User: What chemical problem does this site on the Amycolatopsis nitroreductase family deazaflavin-dependent oxidoreductase pose for a 93-residue minibinder?

Target: MTAASKAEVRDRNRQVLERIRSQEPQPHREGRYALRVMTVAGRTSGEPRAVPIALMQLDGVQYVCSPDRRRDWVRNLLAAGQCTVEPDEHGLRDALLVEDADGAAAVAGYLGLLPRVSDEWPFTGDAPTEQVLPFMRHVAVFRLRVPA

Starting binder: SIEGASEEELAKYVQYADLTYEDVVRLELLSEFKKILKAGKLSGKQAKEIILKKLKERLPDISKEDFEDDKELLGHVTPYIRWSGYKNIPEDN

Here is the predicted structure of the unmutated complex.
């Protein structure tokens, strides 16, 4: 990724959101991810913030992850404890930050599906679960569940 | 172009599309830091000095935050430097 102005970054973010919203919803499938737009309340402003995410499904449980807990959406999601995802049959979700082996396996499975993994991840895209697990305090993994 | 991207390319862009300008700068500097170290022409200390200078130039407001020293500020760019198992990036003492 080359250097970009603030305006170029905002325009790219907008374009990705529009693309996900305009296409047929990717199905949720075991061992695969589905792209969604996640909306979460800003932790300071309360204003809705839309962000593109991949929902990785493992053993019937859906996860969203970040290579870095410092991302705005991660901090917002921690504070809100809830988000919505679209397009999706079950939009409203409770979000739980996890640091367990199942969360680490979800990260490993997700990265293994990508053609190229961001340099931000502290391990390669083919890293096994046991190599991911020591970094669960630095990366962020949330379990997303439909509220009861 | 996002409009013409395959589903795999779109998934790649998803990794970057939620980034703020600060995040983009941090990633660019991390990549540059790794390249400098891989080239082997500079010490880790020299590479850190170059990256710190660029960080302060690109994100002048971040240098005014509650960082105790340059080591903590550098951790903003390279959070994994001190994690012995992550990188082939040498630690500076």
């Amino acid at each position: 990724m080359t250097a970009a102005s603030k305006a170029e970054v905002r325009d790219r973010n907008r374009q990705v959101l529009e693309r996900i919203r305009s296409q047929e919803p990717q199905p949720h499938r075991e061992g695969r991810y589905a792209l969604r737009v996640m909306t979460v309340a800003g932790r300071t402003s309360g204003e809705p913030r839309a962000v593109p995410i991949a929902l990785m499904q493992l053993d019937g449980v859906q996860y969203v992850c970040s290579p870095d807990r410092r991302r705005d959406w991660v901090r917002n999601l921690l504070a809100a404890g809830q988000c919505t995802v679209e397009p999706d049959e079950h939009g409203l979700r409770d979000a739980l930050l996890v640091e367990d082996a199942d969360g680490a396996a979800a990260v490993a499975g997700y990265l293994g599906l990508l053609p190229r993994v961001s340099d931000e991840w502290p391990f390669t895209g083919d890293a096994p679960t046991e190599q991911v697990l020591p970094f669960m305090r630095h990366v962020a993994v949330f379990r997303l569940r439909v509220p009861a | 172009s996002i409009e013409g991207a395959s589903e795999e390319e779109l998934a790649k862009y998803v990794q970057y599309a939620d980034l703020t300008y600060e995040d983009v700068v941090r990633l660019e500097l991390l990549s540059e830091f790794k390249k400098i170290l891989k080239a082997g022409k500079l010490s880790g200390k020299q590479a850190k000095e170059i990256i710190l200078k660029k960080l302060k130039e690109r994100l002048p407001d971040i240098s005014k935050e509650d960082f105790e020293d340059d080591k903590e500020l550098l951790g903003h760019v390279t959070p994994y430097i001190r994690w012995s198992g992550y990188k082939n990036i040498p630690e500076d003492n």

Model: The site mixes arginines and acidic loop residues with prolines and aromatic rings, so a binder must cover nonpolar patches while leaving charged groups a partner or access to water. All structures and binding effects here are computed, not measured.

User: Binder Y80, in helix 4, rests against target E120, P122 and H138 and hydrogen-bonds to the E120 backbone. Does the Y80W candidate bind more tightly than the parent sequence?

Model: No, it is predicted to bind about as tightly. Tryptophan makes the same contacts, suggesting that either ring serves in this pose. Y80 stays.

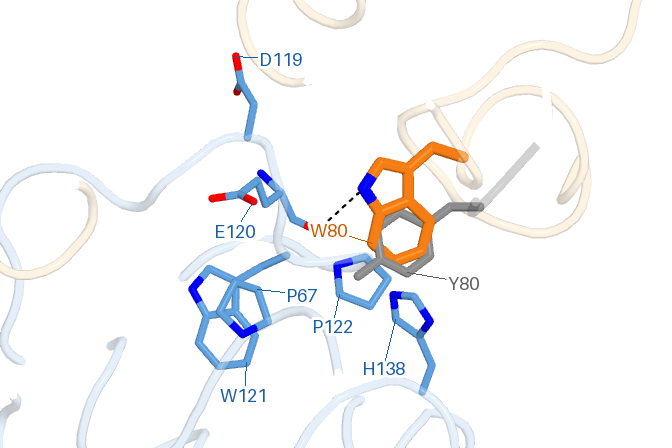
Y80W, with the old side chain gray, the new one orange, and target residues including E120, P122 and H138 blue. Throughout, dashed lines are the polar contacts of just the one model drawn; only those that persist from model to model count as bonds in the text.

User: Binder R26, in helix 2, forms a salt bridge with target D68 but lies near target R70. What's the verdict on R26E?

Model: Indifferent: no real change is predicted. Glutamate finds no lasting partner, and relief from repulsion may offset the lost bridge. R26 stays.

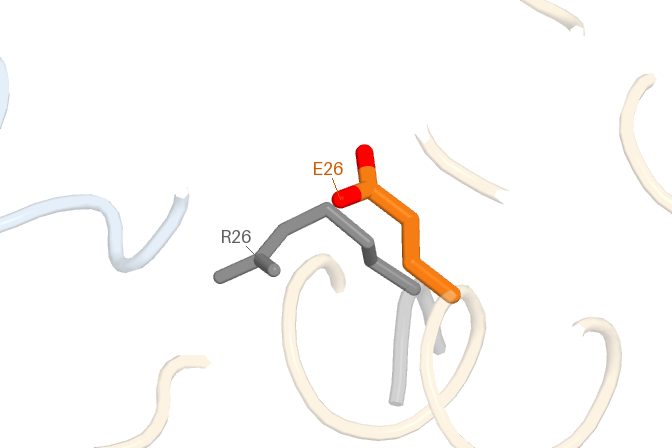
R26E, with the old binder overlaid on the new pose and no target residue near enough to draw.

User: Binder E3, in the opening loop, only grazes target R19. E3K: keep or toss?

Model: Either, as predicted binding is unaffected. Lysine also just brushes R19, probably too lightly for charge to matter. The parent sequence retains E3.

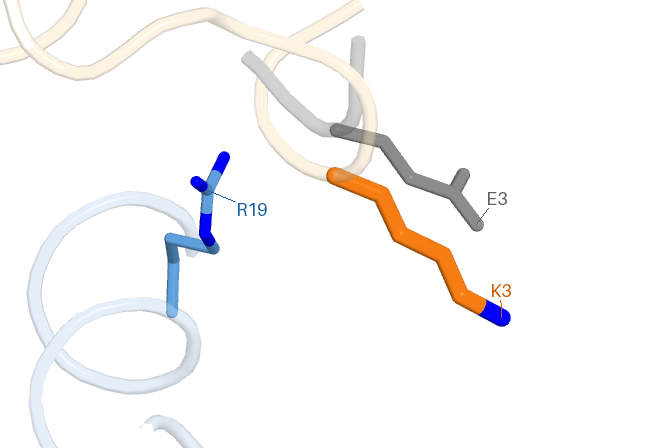
E3K beside target R19.

User: Binder H76, in helix 4, hydrogen-bonds through its backbone to target R70. Say what H76K does to the interaction.

Model: It tightens the predicted interaction greatly and is carried forward. The binder shifts, and K76 lies against target F135 and H138, hydrogen-bonding to H138 and the P134 backbone. Lysine plausibly suits this patch because its long hydrocarbon stem covers rings while its amine reaches acceptors. New contacts elsewhere may also help, including binder Y13 with target R12 and V16.

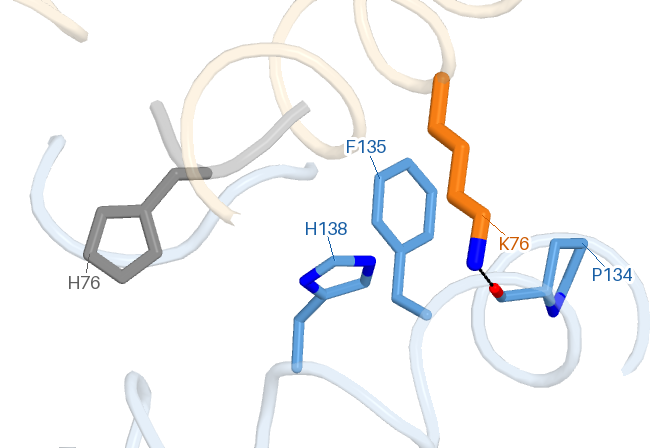
H76K by target P134, F135 and H138, with the old binder overlaid on the new pose.

User: Binder L27, in helix 2, leans on target E120. If I introduce L27M, does binding go down?

Model: No, it holds steady in the prediction. Methionine meets the same residue, apparently an even trade of nonpolar chains. L27 stays.

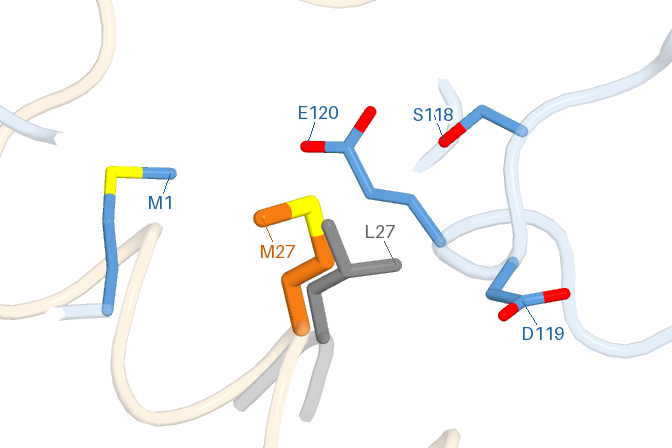
L27M with target M1, S118, D119 and E120.

User: Binder K12, in helix 1, has no stable contact, while binder R26 now lies against target R70. Does K12Y/R26Y bind more tightly than the parent sequence?

Model: No, it is predicted to bind far less tightly and is dropped. Y12 touches and hydrogen-bonds to target R116, but Y26 has no steady partner. The pose moves, and binder K34 loses a hydrogen bond to the target W121 backbone. That rearrangement may be the cost, though neither substitution can be blamed alone.

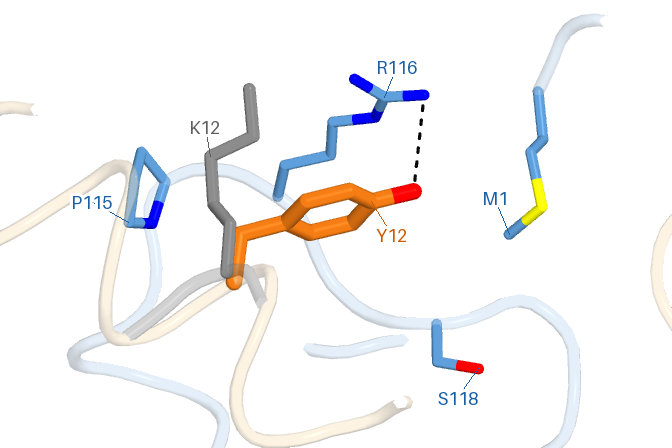
K12Y with target M1, P115, R116 and S118.

User: Binder S1, at the chain's tip, skims target Q15. What's the verdict on S1N?

Model: Unfavorable: much weaker predicted binding, so S1 stays. Asparagine holds no contact, and the binder repositions, separating its Y13 from target V16 and its D23 from target R71. The faint original contact doesn't explain so large an effect.

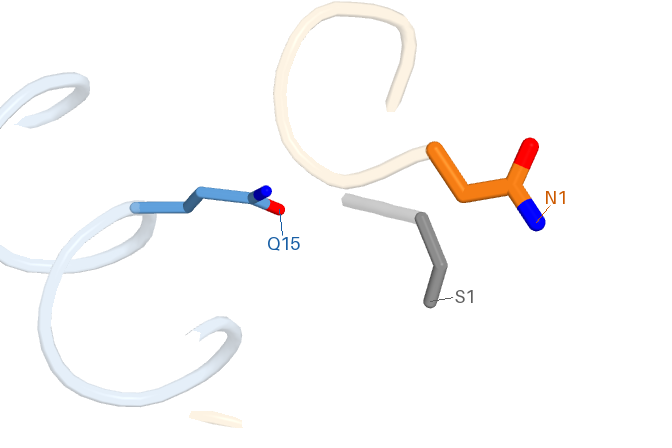
S1N near target Q15.

User: Binder K12 still lacks a partner, and binder D70, in helix 4, forms a salt bridge with target R70. K12Y/D70T: keep or toss?

Model: Keep; predicted binding improves, and both join the parent sequence. Y12 rests on target R116, T70 hydrogen-bonds to target R70, and binder R26 regains its bridge to target D68. Tyrosine against arginine is often favorable, but K12Y also appears in a much weaker candidate, and neither substitution is tested alone.

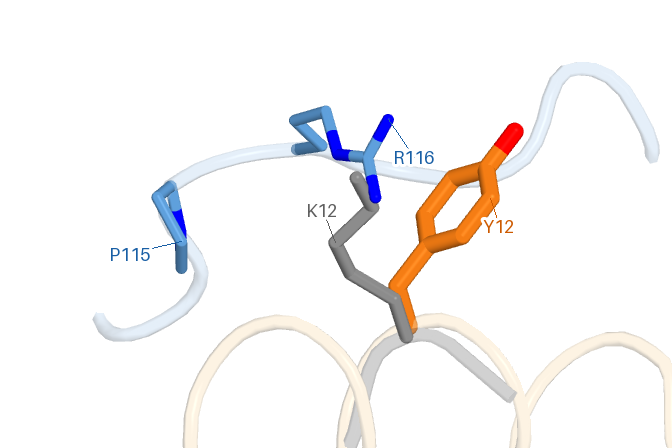
K12Y with target P115 and R116.

User: Binder A11, in helix 1, touches target Y33. What does A11V do to the interaction?

Model: Nothing notable; the modelled interaction holds. Valine additionally reaches target L35 and P115, but binder Y16 loses its hydrogen bond to target S118, perhaps cancelling the gain. A11 stays.

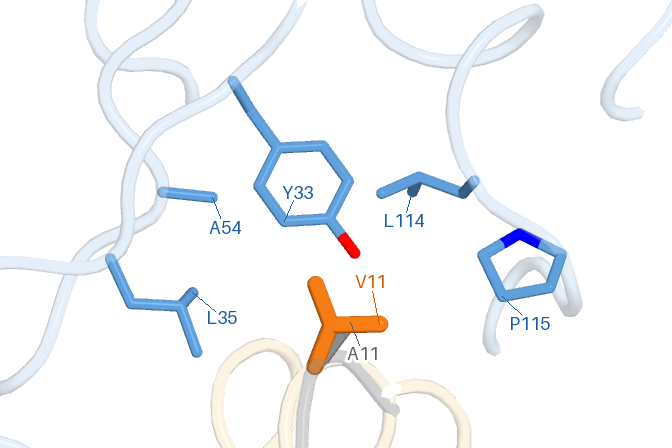
A11V among target Y33, L35, A54, L114 and P115.

User: In helix 4, binder D69 pairs with target R70 and hydrogen-bonds to target H138, which binder E72 also touches. If I introduce D69N/E72R, does binding drop?

Model: No, it is expected to hold steady. N69 only brushes target R70, and R72 has no lasting contact. The old contacts may be dispensable, or offset by new ones such as binder S31 with target D119. Neither substitution is retained.

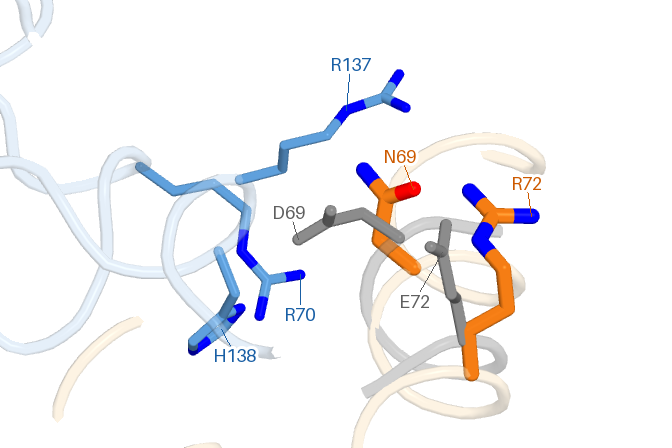
D69N/E72R with target R70, R137 and H138.

User: Binder Y80 now nestles against target F123, Q131 and F135 and hydrogen-bonds to target T124. Does Y80D bind more tightly than the parent sequence?

Model: No, less tightly by prediction, so it is discarded. Aspartate makes no stable contact, and binder V77 parts from target F135. A short, charged group probably cannot replace the ring on this largely nonpolar surface.

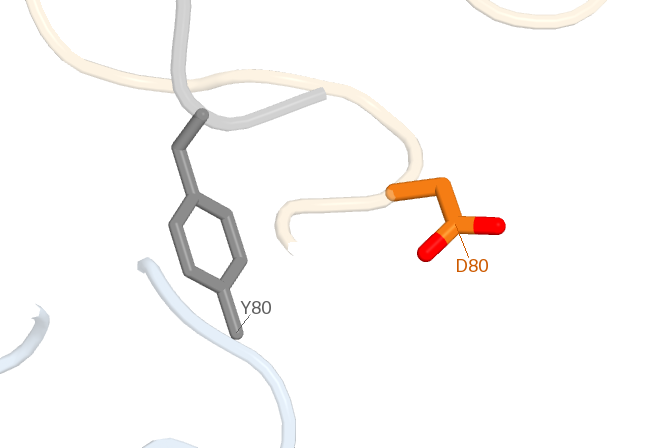
Y80D, with the old binder overlaid on the new pose and no target residue within drawing range.

User: What's the verdict on Y80S, replacing that same ring between target F123 and F135?

Model: Unfavorable: weaker computed binding. Serine merely grazes target Q131, and a new salt bridge from binder R82 to target D126 does not compensate. Since a neutral replacement also suffers, losing the ring is the likely common cause. Y80 stays.

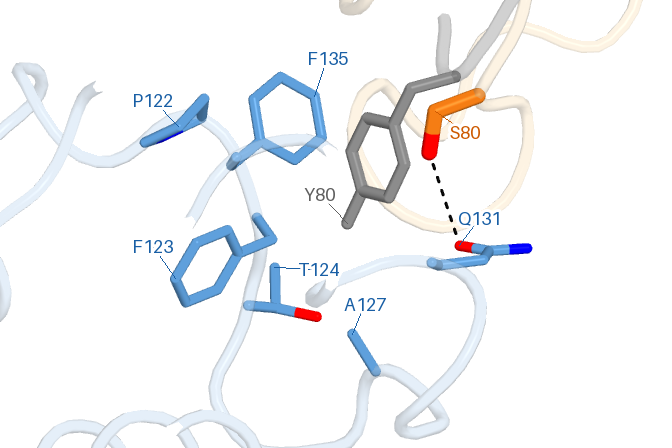
Y80S with target residues including F123, T124, Q131 and F135.

User: Binder V24, in helix 2, sits against target A3. V24I: keep or toss?

Model: Keep; modelled binding improves, and I24 enters the parent sequence. Isoleucine makes only glancing contact with target A4 and K6, so the contacts don't explain the gain.

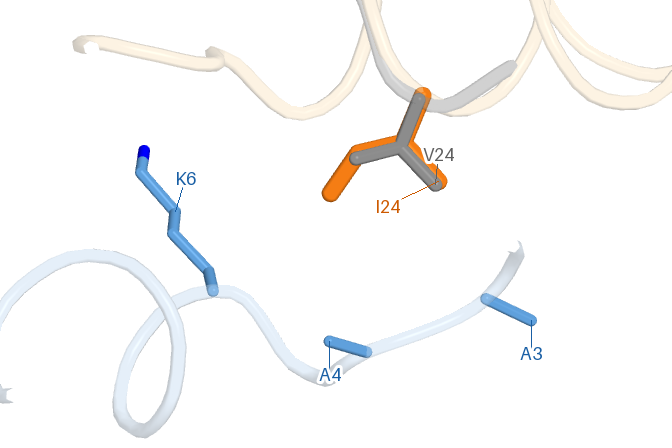
V24I near target A3, A4 and K6.

User: Binder E8, in helix 1, touches target P115. Binder A17, in the following loop, touches target P52 and hydrogen-bonds through its backbone to target R71. Say what E8I/A17S does.

Model: Nothing notable; the predicted interaction holds. Both replacements preserve those contacts, which presumably depend little on these side-chain differences. Neither is carried forward.

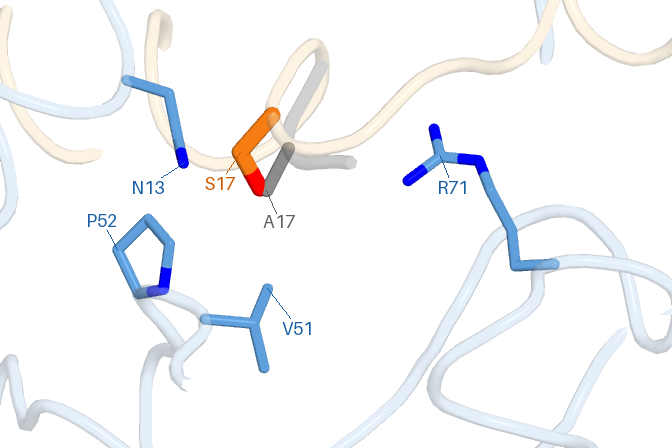
A17S with target N13, V51, P52 and R71.

User: Binder I2, in the opening loop, lies along target R12, Q15, V16 and R19, with backbone hydrogen bonds to Q15 and R19. If I introduce I2L, does binding go down?

Model: No, computed binding holds steady. Leucine's packing narrows to target Q15 and V16, but both backbone bonds survive, which may suffice. I2 stays.

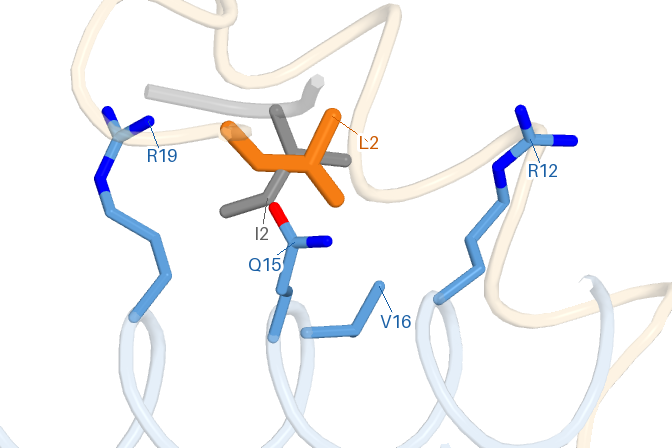
I2L against target R12, Q15, V16 and R19.

User: Which design is best overall?

Model: The K12Y/V24I/D70T/H76K candidate, which has a confidently modelled interface and is predicted to bind far better than the start.

Final binder: SIEGASEEELAYYVQYADLTYEDIVRLELLSEFKKILKAGKLSGKQAKEIILKKLKERLPDISKEDFEDTKELLGKVTPYIRWSGYKNIPEDN

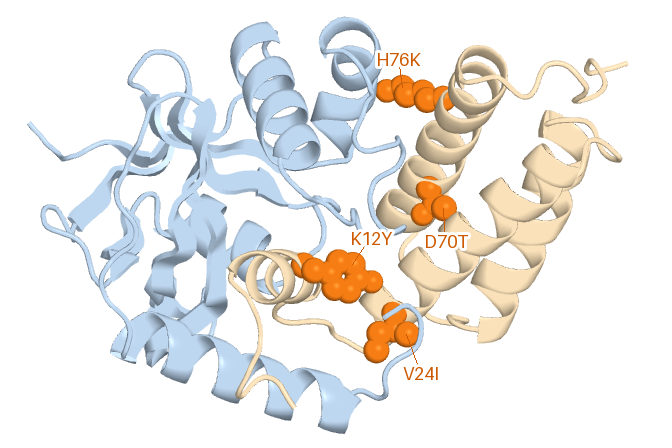
The final complex, with the target pale blue, the binder pale orange, and side chains that differ from the start as orange spheres.

User: What does this target want from a binder?

Model: The predictions favor covering the region around target F135 with helix 4: lysine at binder position 76, offering length and a hydrogen-bond donor, and a large aromatic at 80. Tyrosine fits there, while tryptophan is tested only in the starting pose. They also favor isoleucine at binder position 24, and Y12 together with T70.

Binder I2, L10, V14 and Q15 supply further packing or hydrogen bonds, though only I2 is varied. Extra nonpolar contact at binder position 11 brings no predicted gain, nor does charge reversal at 3 or 26. The predictions argue against small polar residues at 80, and against S1N and the K12Y/R26Y pair, both of which displace the binder.